Interviewer: The target is the phosphotransferase IIA-like nitrogen-regulatory protein PtsN from Undibacterium: MNSFSKYLYPENILLNLCVEDKTQALVHIAALLEKQHQIDRGLIWGSLCAREKLGSTALGKGVALPHAQISALHHPMMVYASLATPIDFDSPDGLLVTELFVLLFPKERMDEHLQLLADVAGFVCDLPSRKRLCAAKDIESVLENFASWSIAPVST

The starting minibinder is: QLSIEELDLLLIEALRKAMEASYEAEAKIESSGISEEEKEELIKKANARNSRMLQEMLKSIADQAKNQ

Predicted structure:
């Protein structure tokens, strides 16, 4: 059973986002979350930037996982963004980033935070799933691709 | 004893290695002369192996986080 797709709301899906660099991308995401979920944009932007300063969240192959603990949250929250033009995200493979999987966590439960990051990365590492996601042209298709991931039969 | 920030950075590095391994395996399989059915099976096996490795790393990191 997929543990993360329930944290991705339709209003948090940005297709073909037009931004010039990492700063603009994170500012846009913070503004989106303030508008849609009434979370202070300064808190979101500041926390995401502080995490990036510790070391890039780019995984390589055009993917980044910006993430941070947000004290105002009571449950995890995700943003998915596909970028109209690739941007520099200090990726370890030197490639530009085309997709952002943003993960915001409540202050406590660090083990759940790490598990959620790993679960989302597993989705991105599944190349058939990522190819379907990259081909998605509307919000409904993005939600379906997220919801269908990691549906493995329970052997019991 | 590692801080929460250090555990996060270790997880990101493990995820980078898994991403590289997954894409490298697909590139090798796609360039092979085997059938598309065989390619799908091999990609599935590679992804399962990577998933197992990630879960083992996560378990180790999560144990360290609980001891914080």
């Amino acid at each position: 059973m997929n543990s993360f797709s329930k944290y991705l709301y339709p209003e948090n899906i940005l297709l073909n986002l037009c931004v010039e660099d990492k700063t603009q991308a994170l500012v846009h995401i913070a503004a989106l979350l303030e508008k849609q979920h009434q979370i202070d944009r300064g808190l979101i932007w500041g926390s995401l930037c502080a995490r990036e300063k510790l070391g890039s969240t780019a995984l390589g192959k055009g993917v980044a996982l910006p993430h941070a603990q947000i004290s105002a949250l009571h449950h995890p929250m995700m943003v998915y963004a596909s970028l109209a033009t690739p941007i520099d995200f200090d990726s370890p493979d030197g490639l530009l980033v085309t997709e952002l999987f943003v993960l915001l966590f409540p202050k406590e439960r660090m083990d759940e935070h790490l598990q959620l990051l790993a679960d989302v990365a597993g989705f991105v590492c599944d190349l058939p799933s990522r190819k379907r996601l990259c081909a998605a042209k509307d919000i409904e298709s993005v939600l379906e691709n997220f919801a269908s991931w990691s549906i493995a039969p329970v052997s019991t | 004893q590692l801080s929460i920030e250090e555990l996060d950075l270790l997880l990101i590095e493990a995820l980078r290695k898994a991403m590289e391994a997954s894409y490298e395996a697909e590139a090798k399989i796609e360039s092979s002369g085997i059938s598309e059915e065989e390619k799908e099976e091999l990609i599935k096996k590679a992804n399962a192996r990577n998933s197992r490795m990630l879960q083992e790393m996560l378990k180790s990191i999560a144990d360290q986080a609980k001891n914080q």

Where do they meet?

Designer: The binder's first helix does most of the work. Its L11, I12, L15 and M19 cover a largely nonpolar target surface that includes L59, V63, L114, L117, A121 and V124, while its D8 forms a salt bridge with target R51. The second helix touches target D111, L114, Q115 and A118, and farther along, D126 and P128. All the structures and outcomes here are computed predictions, and none is a laboratory measurement.

Interviewer: What happens in the first trial, with Y23->F and K44->H?

Designer: The pair ranks about level with the parent, meaning the best design so far, and is dropped. On the first helix, F23 still rests against target K61 and L127 but lacks the hydroxyl that bonded to R130. On the second, H44 reaches target A152, where lysine had no lasting contact. Both changes could be minor, or they could cancel.

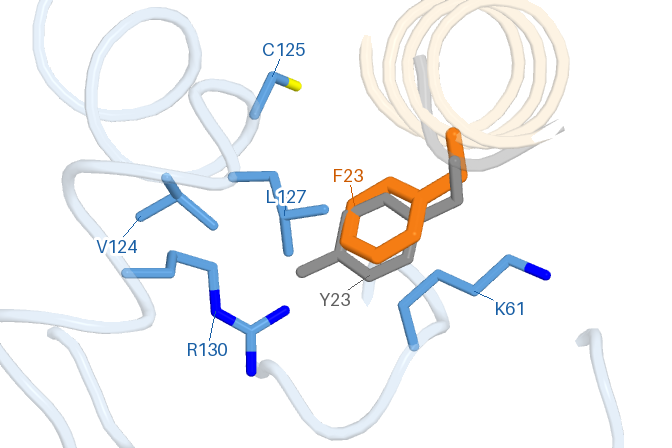
Y23->F, with the old side chain gray, the new one orange, and target K61, V124, C125, L127 and R130 blue. Dashes in these pictures mark polar contacts in a single prediction; the discussion ignores those that don't recur across predictions.

Interviewer: What about I4->P, near the start of the first helix?

Designer: The calculation has no real preference, so the parent stays. Proline touches target M110 as isoleucine does, and binder A65 picks up target D111. A helix's first turn often accommodates proline, which may be why it is tolerated.

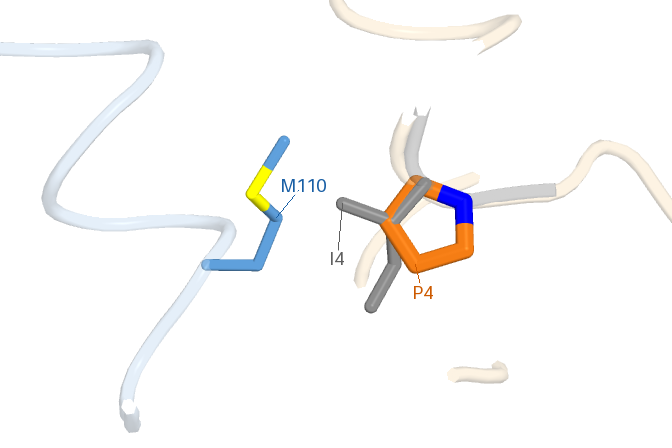
I4->P beside target M110.

Interviewer: Next come L54->I and L58->R, on the binder's second helix.

Designer: Together they are expected to enhance affinity, and this becomes the parent. I54 meets target A118, whereas the leucine had no consistent partner. R58 keeps the old contacts with target L114, Q115 and A118 and adds a hydrogen bond to Q115. Binder L15 also shifts from target L59 to L117. Arginine plausibly suits this mixed surface, with its hydrocarbon stem and polar tip, but neither mutation can be credited separately.

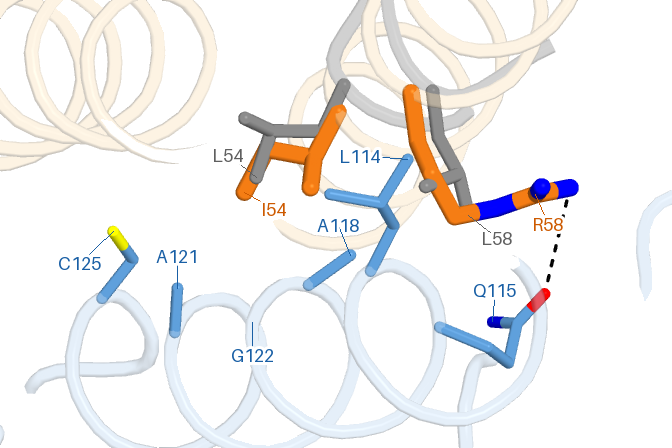
L54->I and L58->R with target L114, Q115, A118, A121, G122 and C125.

Interviewer: And E40->L, on the same helix?

Designer: The ranking hardly moves, and E40 stays. Neither side chain holds a contact with the target, so the added hydrophobic surface has no evident partner. Far away, binder I4 gains target H113.

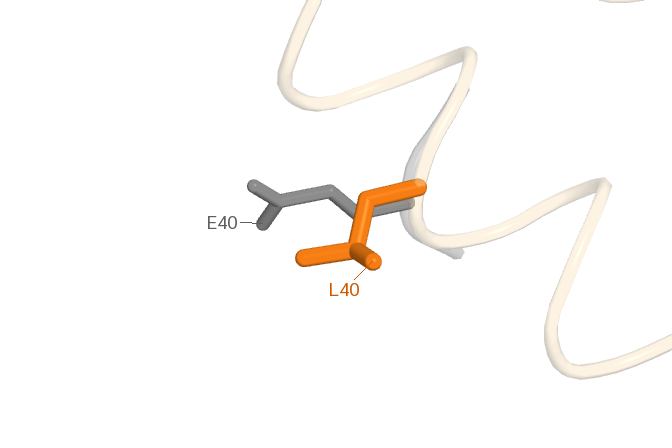
E40->L, with no target residue near enough to draw.

Interviewer: How does A65->I fare, near the binder's C terminus?

Designer: It is disfavored by the calculation and discarded. Both residues touch target M110. Elsewhere, binder L15 swaps target L117 for L59, while binder S22 and I61 gain packing against target C125 and L114, respectively. These shifts give no clear reason for the decline.

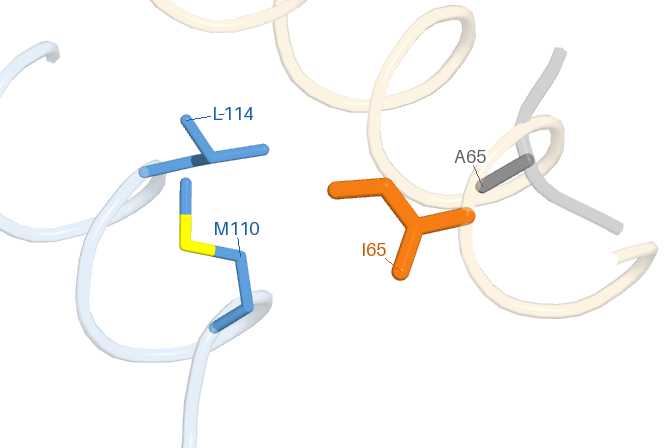
A65->I near target M110 and L114.

Interviewer: Now L11->I with Q55->F, one on each helix.

Designer: That design is far less likely to bind, by the model, and the parent stands. I11 keeps target L114 but loses L117. F55 gives up glutamine's hydrogen bonds to target Q115 and D119 and finds no stable replacement. Binder L15 also leaves target L117, and binder R58 leaves L114, despite some new packing elsewhere. Poorer nonpolar fit and lost polar bonds could both contribute.

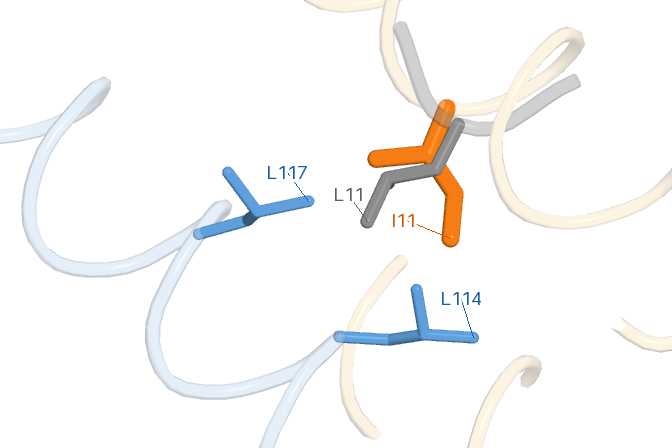
L11->I beside target L114 and L117.

Interviewer: What if A65->I is paired with I4->Q?

Designer: They come out roughly even with the parent, and neither is kept. Both binder positions still touch target M110. So the penalty of I65 alone doesn't appear in this combination, though the contacts don't show why.

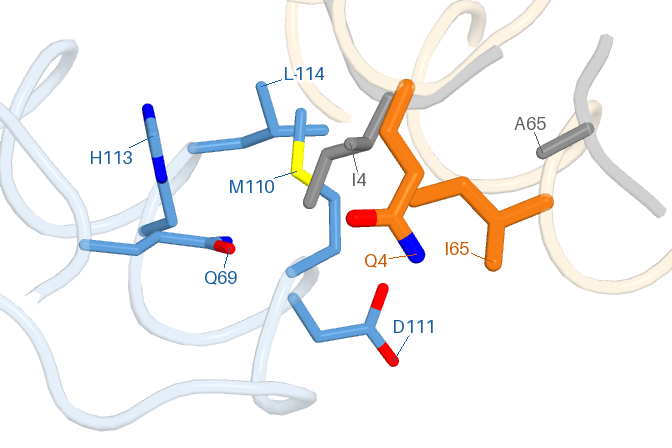
I4->Q and A65->I with target Q69, M110, D111, H113 and L114.

Interviewer: What does L15->K do, midway along the first helix?

Designer: It is expected to reduce affinity sharply, so leucine stays. Leucine lies against target L117 and A121, and lysine against A118 and A121. Hydrogen bonds also disappear from binder S22 and Y23 to the target backbone, and from binder N47 to target D126. Placing a charge in this nonpolar patch is probably costly and seems to unsettle the interface farther along.

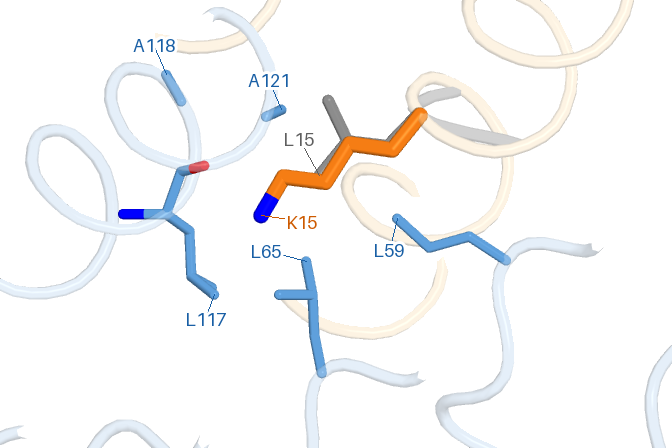
L15->K among target L59, L65, L117, A118 and A121.

Interviewer: And A62->L, on the second helix?

Designer: It ranks much like the parent and isn't adopted. Alanine only grazes target D111 and L114, while leucine sits against both and M110 too. There seems to be room here, but filling it brings no predicted benefit.

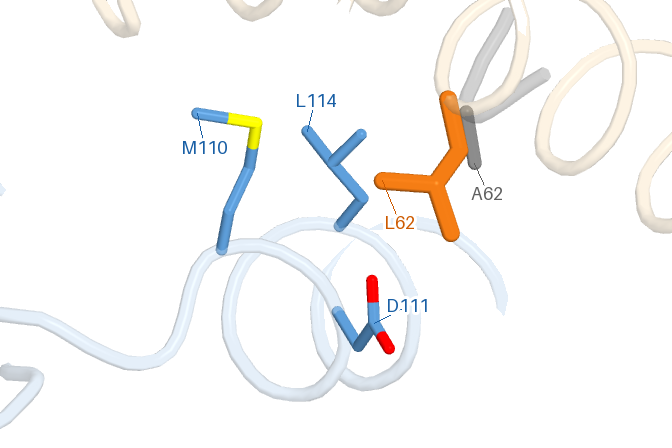
A62->L with target M110, D111 and L114.

Interviewer: What about M19->A together with Q55->M?

Designer: The calculation strongly disfavors them, and both are dropped. Binder M19 fits among target K61, V63, V124 and C125, whereas alanine merely brushes L59 and C125. M55 loses the bonds to target Q115 and D119 and scarcely reaches I151. Binder I12 also loses target L59. An underfilled pocket and missing hydrogen bonds are both plausible causes, and this trial can't separate them.

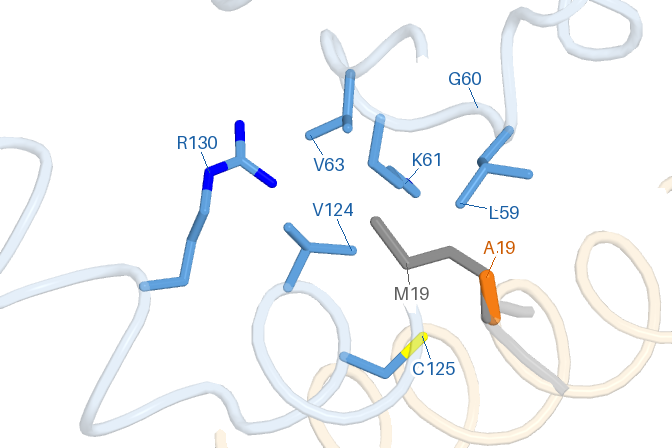
M19->A with target L59, G60, K61, V63, V124, C125 and R130.

Interviewer: How about I43->L, on the second helix?

Designer: Predicted affinity is essentially unchanged, so isoleucine remains. Leucine lets go of target P128, which suggests that contact contributes little. Binder I4 again picks up target H113.

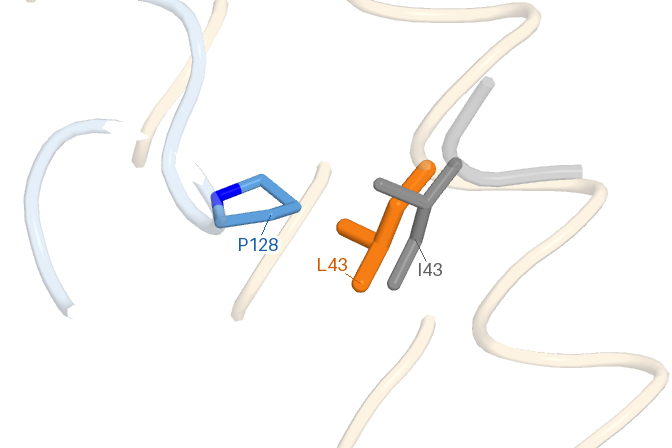
I43->L near target P128.

Interviewer: Next are R16->K and Y23->R, both on the first helix.

Designer: This pair ranks far lower and is set aside. K16 still lies against target L59 and P92, but arginine's hydrogen bonds to the S56 and A58 backbone are gone. R23 keeps target K61 and forms a salt bridge with D93, yet loses the ring's packing on C125 and L127 and the bonds to R130 and the V124 backbone. Binder E26 also pairs with target K61. The new salt bridges apparently can't make up for the combined losses.

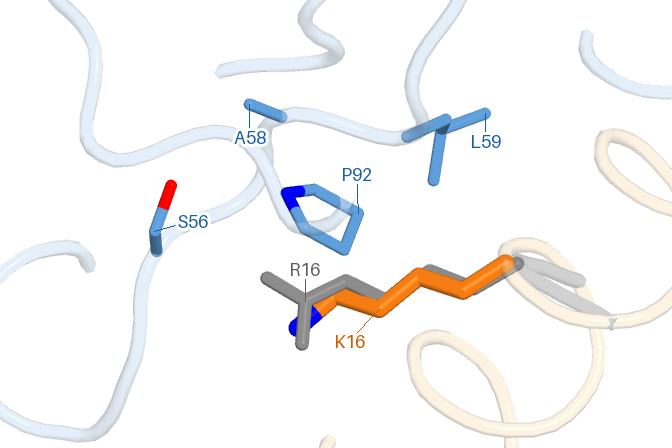
R16->K beside target S56, A58, L59 and P92.

Interviewer: And E26->N, toward the end of that helix?

Designer: By the model, it is more likely to bind, and it becomes the parent, retaining I54 and R58. Both side chains touch target L127, and the only new contact is distant, between binder I4 and target H113. That contact also appears in trials with no gain, so it hardly explains this one. A shorter, uncharged side chain may simply sit better beside a leucine.

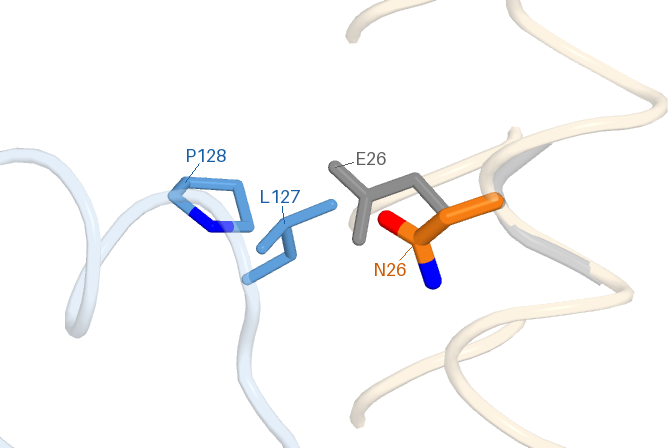
E26->N near target L127 and P128.

Interviewer: What happens with I4->P and L11->F?

Designer: They are neither favored nor disfavored, and the parent holds. P4 loses target Q69 and H113 and only skims M110. F11 keeps target L114 and L117 and adds A118. Nearby, binder L7, D8 and I12 lose some packing, while binder S22 and I54 gain some. An aromatic ring appears to fit at position 11, at least in this pairing.

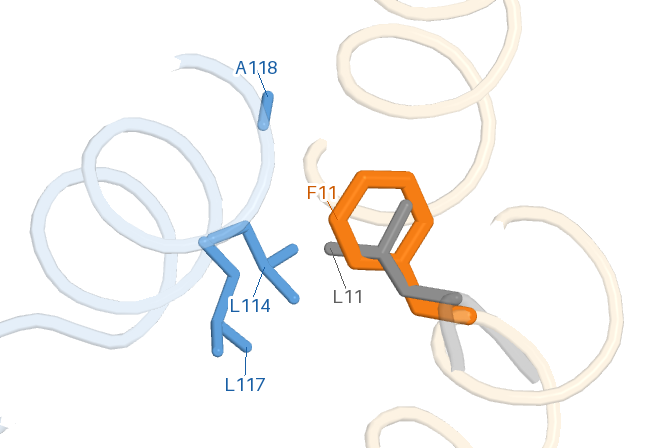
L11->F with target L114, L117 and A118.

Interviewer: What about Q55->T alone?

Designer: It ranks lower, so glutamine is retained. Threonine makes no steady contact and is probably too short to bond with target Q115 and D119. This isolates position 55, and suggests that losing those bonds also contributes to the declines in the pairs containing F55 and M55.

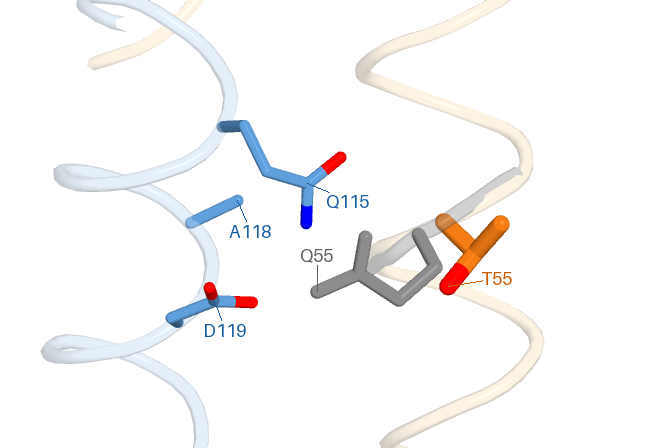
Q55->T with target Q115, A118 and D119.

Interviewer: And R16->Q with A62->L?

Designer: The calculation rates them about equal to the parent, and they aren't carried forward. Q16 loses the bond to target S56 but keeps the one to the A58 backbone, along with packing on L59 and P92. L62 again reaches target M110, D111 and L114, and binder M19 gains target L59 and G60. A backbone hydrogen bond may matter more than positive charge at position 16, though neither replacement there appears alone.

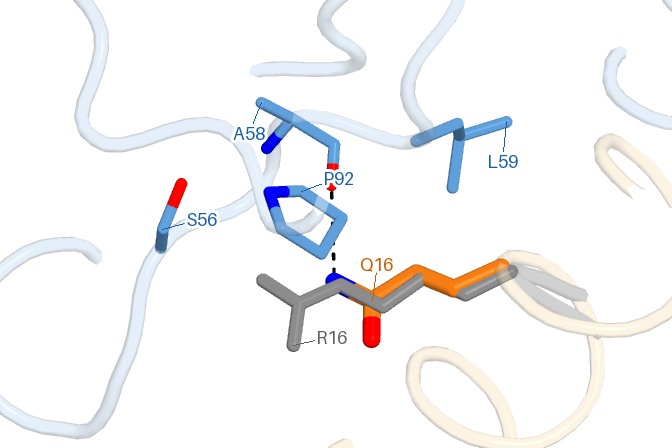
R16->Q beside target S56, A58, L59 and P92.

Interviewer: Which design is best overall?

Designer: The one carrying L54->I, L58->R and E26->N. It ranks far higher than the start, and its interface is predicted with confidence. Its sequence is: QLSIEELDLLLIEALRKAMEASYEANAKIESSGISEEEKEELIKKANARNSRMIQEMRKSIADQAKNQ

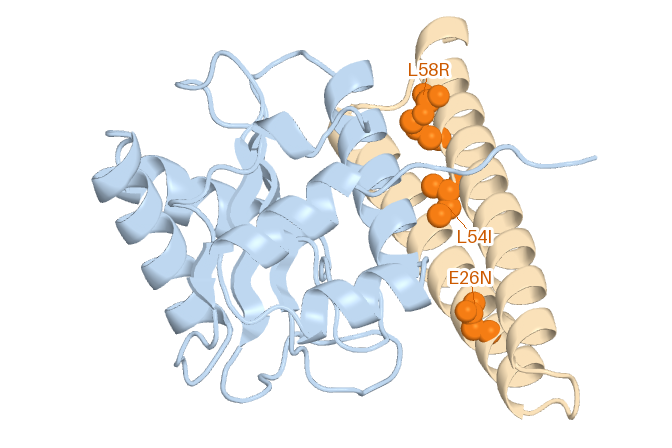
The final complex, with the target pale blue, the binder pale orange, and side chains that differ from the start as orange spheres.

Interviewer: So what does this target want from a binder?

Designer: The predictions favor a nonpolar core on the first helix, with leucine at 15 against target L117 and A121. Paired mutations also point to leucine or phenylalanine at 11, and to a side chain as substantial as methionine at 19.

Around that core, they favor polar groups with enough reach, most clearly binder Q55 for target Q115 and D119. Less certain are a hydrogen bond donor at 16 for the target's loop backbone and an aromatic ring at 23. Binder I54 and R58 are favored as a pair, and asparagine is preferred to glutamate at 26. Binder D8 and N47 bond to target R51 and D126, but no trial varies them.

The changes to avoid, by the model, are lysine at 15, a short or nonpolar side chain at 55, and isoleucine alone at 65. Positions 4, 40, 43 and 62 appear tolerant, but the substitutions tried there bring no predicted gain.